Substitutions in a nanobody designed against SDZ-33

The starting design is a 119-residue nanobody, modelled against a patch of helices and a neighbouring strand on SDZ-33, an F-box associated domain-containing protein from Caenorhabditis elegans.

Target: MATVPFPILCLPDFVLQKSLKLMGVVEHLCLSILSKNIKQLIATLKGYPKCFSFKFVPFTSLTVVGERFKHFSFRFDIDESSQNANLRSYTDEGTYITLTVPGFTVKHWIEHVAYVLCRNNSIKLVLWEPNIDEVYEIVKDMRTVEVVIVSSEIQSCHLLKLFPSLRYLGVYKAPISAQILTYNLLHLEVKTKVTLNDILISNCSNFSISGNDVSDKELNFFMRSWIKGSNPRLTKFYIRNSLRVRDPYLETVLFQNIDYIETHKKIYWRTFEISRPDGTKADVMWDPLYNSYFNMTVQH

Starting design: QVQLVESGGGLVQPGGSLRLSCAASGFTFSSSIMTWVRQAPGKGPEWIAGIASGASWYRVDSTKGRFTISRDNAKNTLYLQMTSLKPEDTALYYCAKGMPWVRDYMDYRGPGTQVTVSS

Predicted structure:
């Protein structure tokens, strides 16, 4: 009868796995470039949470987002002639660490980090002024790509052609185009100026707007339009109002010519239910005290 | 038997340079991970850098880029090039076979070479 009587067959890996689970992202990366066996062990650690995604600022930085919302930032040091790249990061103690692998480019680092630290091969691109074709070549093998346009105008049709399965798009400082508004996104986040008409033509499922001041009359028009069938894919609509002083939304203006049921009345938020004629319902919530947000969530 | 012998330390003026060497024998150097560690008086050990057999490496930037780890596998020798030396770099410097925290590193280290940086 064969048993597993010796801890030795399990002990080195088990003991090493316990030690690795007490270490952070930077230590894991350091060890992963020193030994192929350790690289494989870290990548396959069971019972250890991997990062959920990472944020890539092309040719500048990579941020790994781990459990409990910890962020680990790495900067690229790129040799322009060879395209070889080193990574630099802080330790938890604030000391920089430099990682070098001969022949590694930015693409090699993306692949290495995804293999060692991340389960889902999900990446968030933060686009300032990149060559989008060059960026595509780096990330085309990632399972999920999210895009945020920060400060440059990028041709919408070219972006959508390169990423036809794009589900998340943020537009922060660049002008927003009708092509983006009408695209079948899962989530559209906007921190640039939008109009009521922009909202009405949007075809995303989740629409988040920040840094805009949408009036209660405009929200009333939007809700009446939704009741009549506008925004048929919309499941969640969220506005975070400007941090500037604003008048609160007035209930009588906001719900003018709308049948509703108030479902919650608290000092810090109020919740209402509105309905389409076909029986589709939505929950509407806002902050009556500070007027900091408006939220509408479609039920079912 | 694993032997590691450091050399190249000594007294140096601030701003000076030193190259530390670690001669290795008794094991297959070219396939081993090697590290440099320093220990200042009254302080715990500080890992400076590690280098793989395949020349991948990391460096702790407490030295602010002034130190460079390298190896010559044909000569079974590990190096630490030190530049722009400061008084706070005064320590015993030793090389070790293995990873910085893995159980074998302290059993396979040299006696060290003293670096003293003073006016």
């Amino acid at each position: 009868m064969a048993t597993v009587p010796f801890p030795i067959l399990c002990l080195p890996d088990f003991v090493l796995q316990k030690s690795l689970k007490l270490m952070g992202v930077v230590e894991h990366l350091c060890l992963s470039i020193l030994s192929k066996n350790i690289k494989q062990l870290i990548a396959t650690l069971k019972g250890y949470p991997k990062c959920f995604s990472f944020k890539f600022v092309p040719f500048t930085s990579l941020t790994v987002v781990g459990e409990r919302f910890k962020h680990f930032s790495f900067r690229f040091d790129i040799d322009e002639s060879s395209q070889n790249a080193n990574l630099r990061s802080y330790t938890d103690e604030g000391t920089y660490i430099t990682l070098t692998v001969p022949g590694f480019t930015v693409k090699h680092w993306i692949e290495h980090v995804a293999y060692v630290l991340c389960r889902n091969n999900s990446i968030k691109l933060v686009l300032w002024e990149p060559n989008i074709d060059e960026v595509y070549e780096i990330v085309k093998d990632m399972r999920t790509v999210e895009v945020v346009i920060v400060s440059s105008e990028i041709q919408s049709c070219h972006l959508l052609k390169l990423f036809p399965s794009l589900r998340y798009l943020g537009v922060y400082k660049a002008p927003i185009s009708a092509q983006i508004l009408t695209y079948n996104l899962l989530h559209l986040e906007v921190k640039t100026k939008v109009t009521l008409n922009d909202i009405l033509i949007s075809n995303c499922s989740n629409f988040s707007i920040s840094g805009n001041d949408v009036s209660d009359k405009e929200l009333n028009f939007f809700m009446r339009s939704w009741i009549k069938g506008s925004n048929p894919r919309l499941t969640k609509f969220y506005i975070r109002n400007s941090l500037r002083v604003r008048d609160p939304y007035l209930e009588t203006v906001l719900f003018q010519n709308i049948d509703y049921i108030e479902t919650h009345k608290k000092i810090y938020w109020r919740t209402f239910e509105i309905s389409r004629p076909d029986g589709t319902k939505a929950d509407v919530m806002w902050d009556p005290l500070y007027n900091s947000y408006f939220n509408m969530t479609v039920q079912h | 038997q694993v032997q590691l012998v450091e050399s190249g330390g000594g007294l140096v003026q601030p701003g000076g340079s030193l190259r530390l060497s670690c001669a290795a024998s008794g094991f297959t150097f070219s396939s081993s991970i090697m590290t440099w560690v320093r220990q200042a008086p009254g302080k715990g050990p500080e890992w400076i850098a590690g280098i793989a057999s395949g020349a991948s490496w990391y460096r702790v930037d407490s030295t602010k880029g002034r130190f460079t780890i390298s190896r010559d596998n044909a000569k079974n020798t590990l190096y630490l090039q030190m530049t722009s030396l400061k008084p706070e770099d005064t320590a015993l410097y030793y090389c070790a076979k293995g990873m910085p925290w893995v159980r074998d590193y302290m059993d396979y280290r040299g006696p060290g070479t003293q670096v003293t940086v003073s006016s």

Numbering runs sequentially along each chain and follows no antibody scheme. The binder's Trp57, Arg59 and Asp61 form backbone hydrogen bonds with target Thr100, Thr98 and Tyr96, and Asp61 adds a salt bridge to target Arg88. Nearby, binder Ile33, Ala52 and Tyr58 gather around Leu34 on a target helix.

All structures and outcomes here come from calculation, not experiment. Each step makes substitutions in the incumbent, the best binder so far, and is judged against it.

1. What do G50V and M99V do together? Gly50 in CDR2 only grazes target Leu34, while Met99 in CDR3 rests on target Ile38.

Result: A predicted gain, and both are kept. The pose shifts, both valines meet target Leu34, and binder Tyr58 reaches target Leu99. Enclosing Leu34 with compact nonpolar groups probably helps, though neither valine can be credited alone.

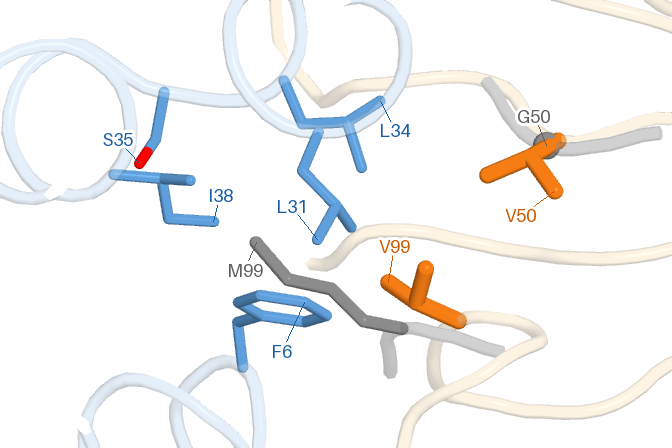
G50V and M99V near target Leu31, Leu34 and Ile38, with old side chains gray, new ones orange and target residues blue. Throughout, dashed lines are the polar contacts of just the one model drawn; the text counts only contacts that most of the models share.

2. How does R59H fare? Arg59 in CDR2 pairs its backbone with that of target Thr98.

Result: It is strongly disfavored by the calculation, and the incumbent stays. No reliable pose emerges. Histidine could in principle make the same backbone bond, so the contacts leave this loss unexplained.

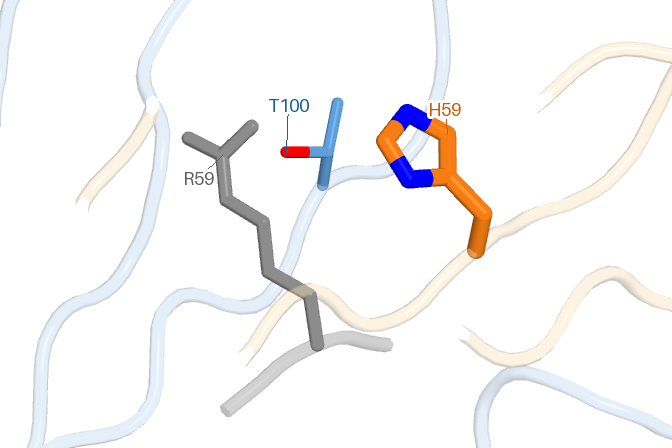
R59H beside target Thr100, with the old binder overlaid on the new pose.

3. What follows from A52S and W57T in CDR2? Ala52 touches target Leu34. Trp57 lies across target Thr98 and Thr100 and shares a backbone bond with the latter.

Result: The calculation favors the pair, which joins the incumbent. In a shifted pose, Ser52 still touches Leu34, and Thr57 keeps the backbone bond without tryptophan's packing. Threonine's preference for extended backbones may suit this strand pairing, but the two effects are not separated.

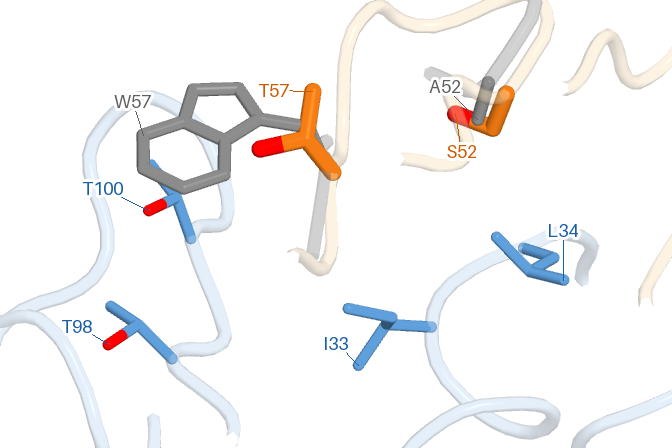
A52S and W57T with target Ile33, Leu34, Thr98 and Thr100.

4. What if S52A is combined with T57Q? Ser52 sits against target Leu34, and Thr57 bonds to the backbone of target Thr100.

Result: A large predicted loss, so neither is kept. The binder cannot be placed with confidence, leaving no trustworthy contacts to show which substitution is responsible.

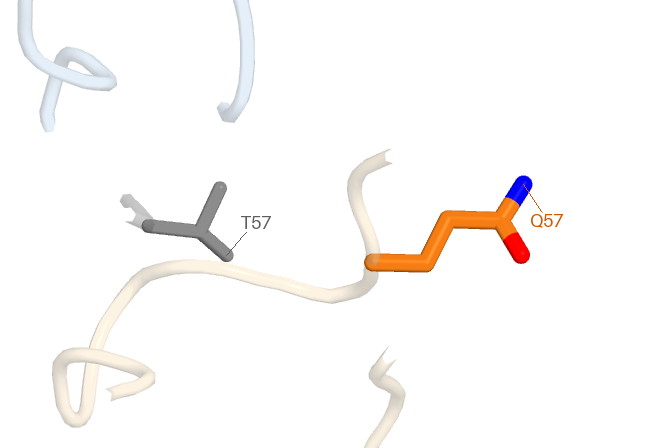
T57Q, with the old binder overlaid on the new pose.

5. How does R59M compare? Besides its backbone bond, Arg59 lies against target Thr98.

Result: Methionine is disfavored by the calculation, and arginine stays. Met59 retains the bond but not the packing. Binder Tyr58 and Trp101 lose target Ile97 and Leu31 respectively, and binder Lys64 approaches the similarly charged target Arg88. These costs may outweigh new contacts with target Pro5 and Leu9.

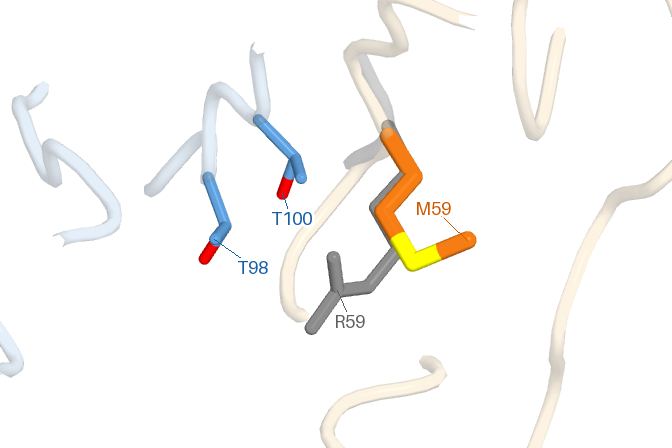
R59M beside target Thr98 and Thr100.

6. What happens with S52A and S56G? Ser52 contacts target Leu34, while Ser56, also in CDR2, touches target Ile33 and Val101.

Result: The predicted loss is large, and the incumbent stands. The model finds no dependable pose. Glycine may remove a useful contact and loosen the loop, although it is not tested alone.

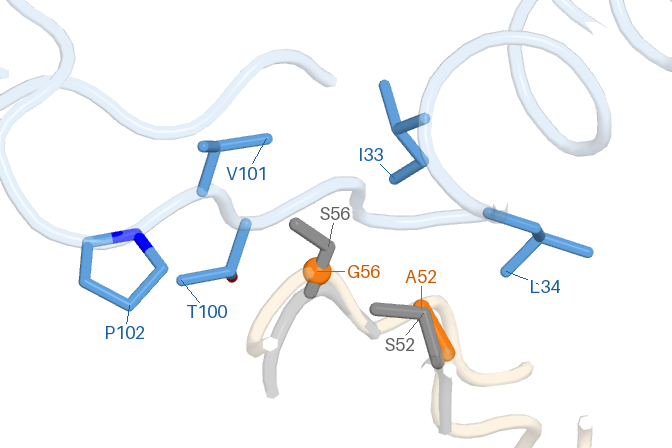
S52A and S56G near target Ile33, Leu34 and Val101.

7. What do A55K and R59W bring? Ala55 in CDR2 just brushes target Pro102, and Arg59 both bonds to and rests on target Thr98.

Result: A predicted loss, and both are dropped. Lys55 and Trp59 keep those same contacts, and the binder adds others near the target's N-terminus, at Thr3 and Pro5. The contacts do not account for the decline.

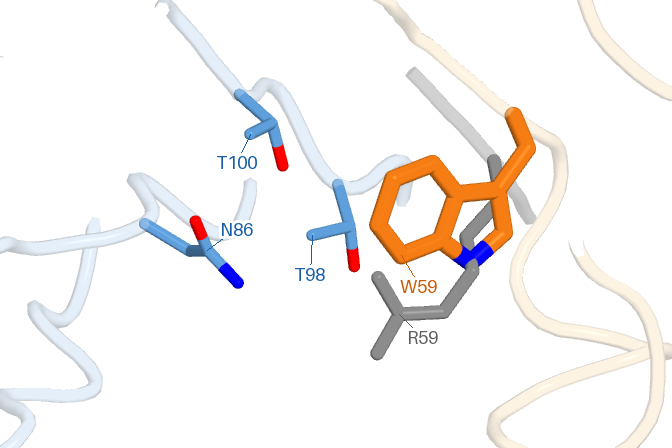
R59W with target Asn86, Thr98 and Thr100.

8. How does S52A fare alongside T57D? Ser52 meets target Leu34, and Thr57 pairs with the backbone of target Thr100.

Result: The prediction is essentially unchanged, so the incumbent remains. The pose is different: Ala52 still meets Leu34, but Asp57 gives up the backbone bond and touches target Pro102. Ala52 is thus tolerated in at least one setting, which suggests that its partners mattered in steps 4 and 6.

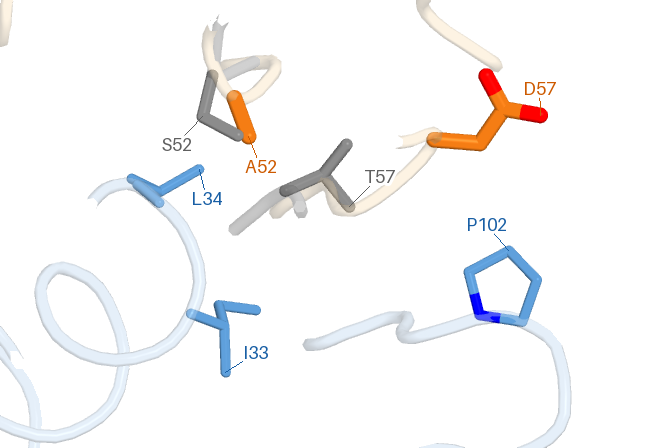
S52A and T57D near target Ile33, Leu34 and Pro102, with the old binder overlaid on the new pose.

9. What is the effect of A55G with V102L? Ala55 lies at the fringe of target Pro102, and Val102 in CDR3 contacts Leu16 on a target helix.

Result: A slight predicted gain carries both forward. The pose shifts, Gly55 stays marginal to Pro102, and Leu102 reaches target Ile8 as well as Leu16. The longer nonpolar side chain may help, though glycine could also contribute.

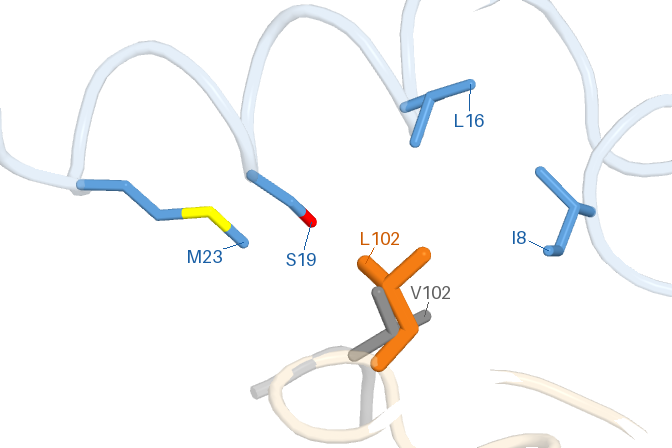
V102L among target Ile8, Leu16, Ser19 and Met23.

10. What does Y58Q do? Tyr58 in CDR2 spans target Cys30 and Leu34 on the helix and Ile97 and Leu99 on the strand.

Result: The calculation strongly disfavors it, and the incumbent holds. Gln58 hydrogen-bonds to the backbone of Cys30 but loses Ile97, and among other changes binder Leu102 leaves target Leu16. The new bond probably cannot repay the cost of putting a polar amide in place of a ring on this hydrophobic patch.

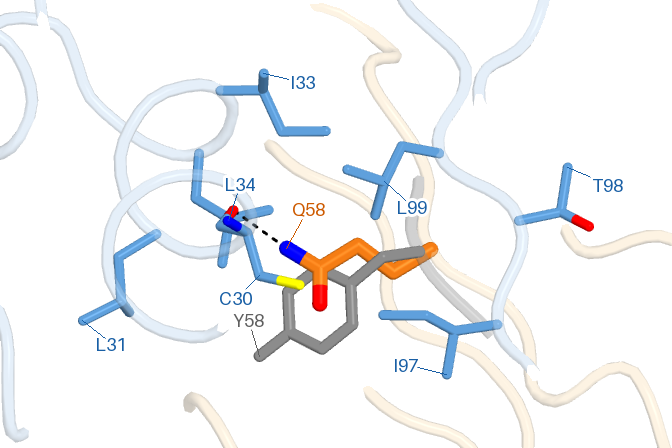
Y58Q among target Cys30, Leu34, Ile97 and Leu99.

11. How does W101H compare? Trp101 in CDR3 covers target Glu27, Cys30 and Leu31.

Result: There is no clear predicted gain or loss, and tryptophan stays. His101 holds only Leu31. New contacts elsewhere may compensate, including binder Tyr58 with target Ile33 and a backbone bond from binder Asp104 to target Leu9.

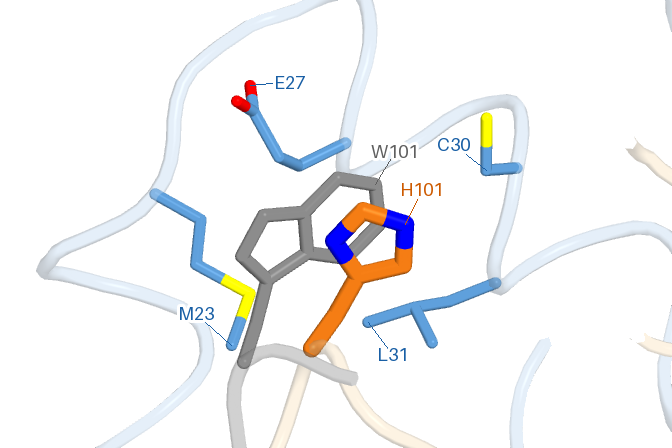
W101H beside target Met23, Glu27, Cys30 and Leu31.

12. What does Y58F change? Tyr58 sits among target Cys30, Leu34, Ile97 and Leu99, and the substitution removes only its hydroxyl.

Result: Phenylalanine is favored by the calculation and enters the incumbent. It touches the same residues, so the likely benefit is keeping the ring without having to accommodate a polar group in nonpolar surroundings.

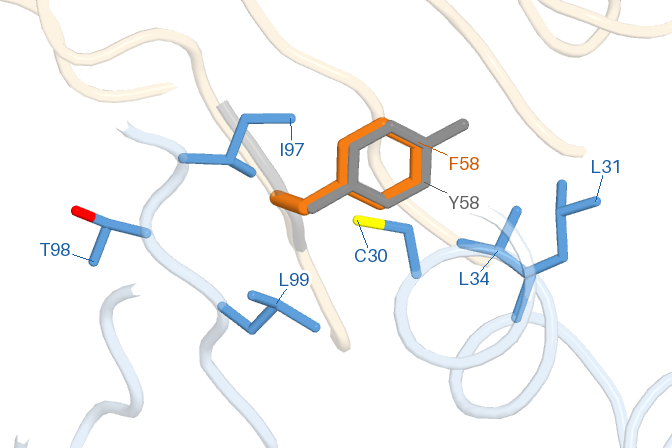
Y58F among target Cys30, Leu34, Ile97 and Leu99.

13. What about F58S? Phe58 links target Cys30 and Leu34 with Ile97 and Leu99.

Result: A large predicted loss leaves phenylalanine in place. Ser58 reaches only Cys30, and despite some new contacts elsewhere, binder Val99 and Trp101 lose target Leu34 and Ile97 respectively. Serine seems too small and polar to fill this space.

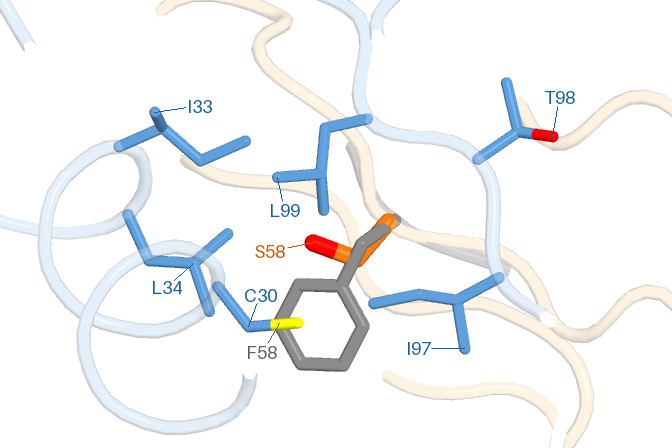
F58S with target Cys30, Leu34, Ile97 and Leu99.

14. How do F58I and R59S fare together? Phe58 occupies that same hydrophobic patch, and Arg59 lies along target Thr98, bonded to its backbone.

Result: The calculation rates them about level with the incumbent, which is retained. Ile58 contacts target Cys30, Ile33, Leu34 and Ile97, and Ser59 keeps the backbone bond. Binder Lys64 gains a salt bridge to target Asp77 but also nears the positive target Arg75. An aliphatic side chain can apparently serve at position 58, at least in this pairing.

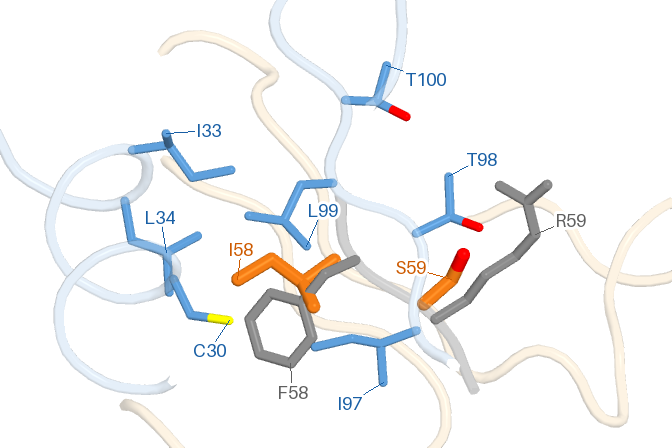
F58I and R59S near target Cys30, Ile33, Leu34, Ile97 and Thr98.

15. What comes of G54Y with R59N? Gly54 in CDR2 hardly reaches target Pro102, while Arg59 has its packing and backbone bond at target Thr98.

Result: Little changes in the prediction, and neither is adopted. Tyr54 hydrogen-bonds to the backbone of target Ile33 and Ser35 and rests on Leu34 and Ser35, while Asn59 keeps the bond to Thr98. Binder Trp47 and Phe58 lose target Ile97, however, and binder Lys64 nears target Arg88. Gains on the helix may be cancelled by costs on the strands.

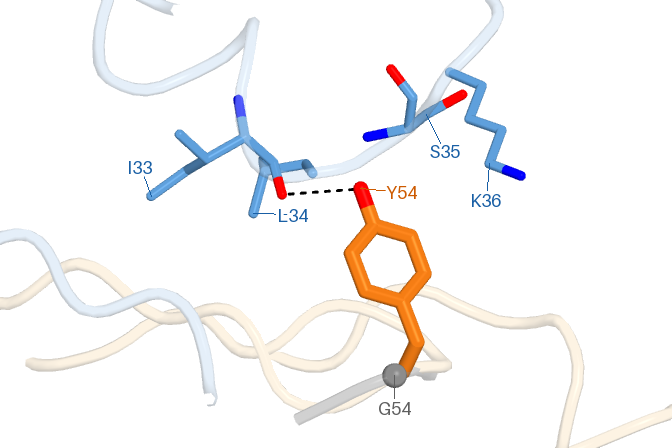
G54Y beside target Ile33, Leu34, Ser35 and Lys36.

The best design overall is the incumbent from step 12, carrying G50V, A52S, A55G, W57T, Y58F, M99V and V102L. It represents a large predicted gain over the start, and its interface is modelled with moderate confidence.

Final design: QVQLVESGGGLVQPGGSLRLSCAASGFTFSSSIMTWVRQAPGKGPEWIAVISSGGSTFRVDSTKGRFTISRDNAKNTLYLQMTSLKPEDTALYYCAKGVPWLRDYMDYRGPGTQVTVSS

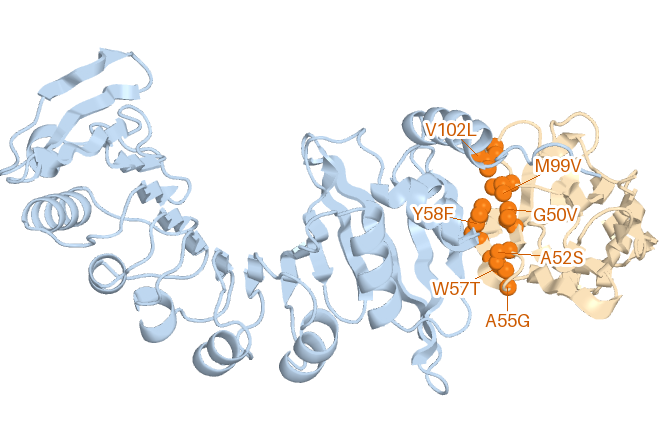
The whole final complex, with the target pale blue, the binder pale orange and side chains that differ from the start as orange spheres.

The predictions favor a binder that covers the target's hydrophobic patch while pairing with the adjacent strand. Binder position 58 gives the clearest lesson: it calls for a substantial nonpolar side chain against target Cys30, Leu34, Ile97 and Leu99. Phenylalanine is preferred to tyrosine, and isoleucine is tolerated alongside Ser59. Around target Leu34, the favored design uses the compact binder residues Ile33, Val50, Ser52 and Val99. Its Trp101 and Leu102 extend the cover toward target Leu31 and Leu16, though histidine does about as well at 101.

Along the strand, the predictions favor binder Thr57, Arg59 and Asp61, with their backbone bonds to target Thr100, Thr98 and Tyr96 and the salt bridge from Asp61 to target Arg88. Binder Ser56 is best left against target Ile33 and Val101. The calculation argues against glutamine or serine at 58 and histidine or methionine at 59. Gly56, Gln57 and the Lys55–Trp59 combination also warrant caution, though each loses only within a double substitution. Added contacts or hydrogen bonds do not by themselves bring a predicted gain, especially when central packing is given up.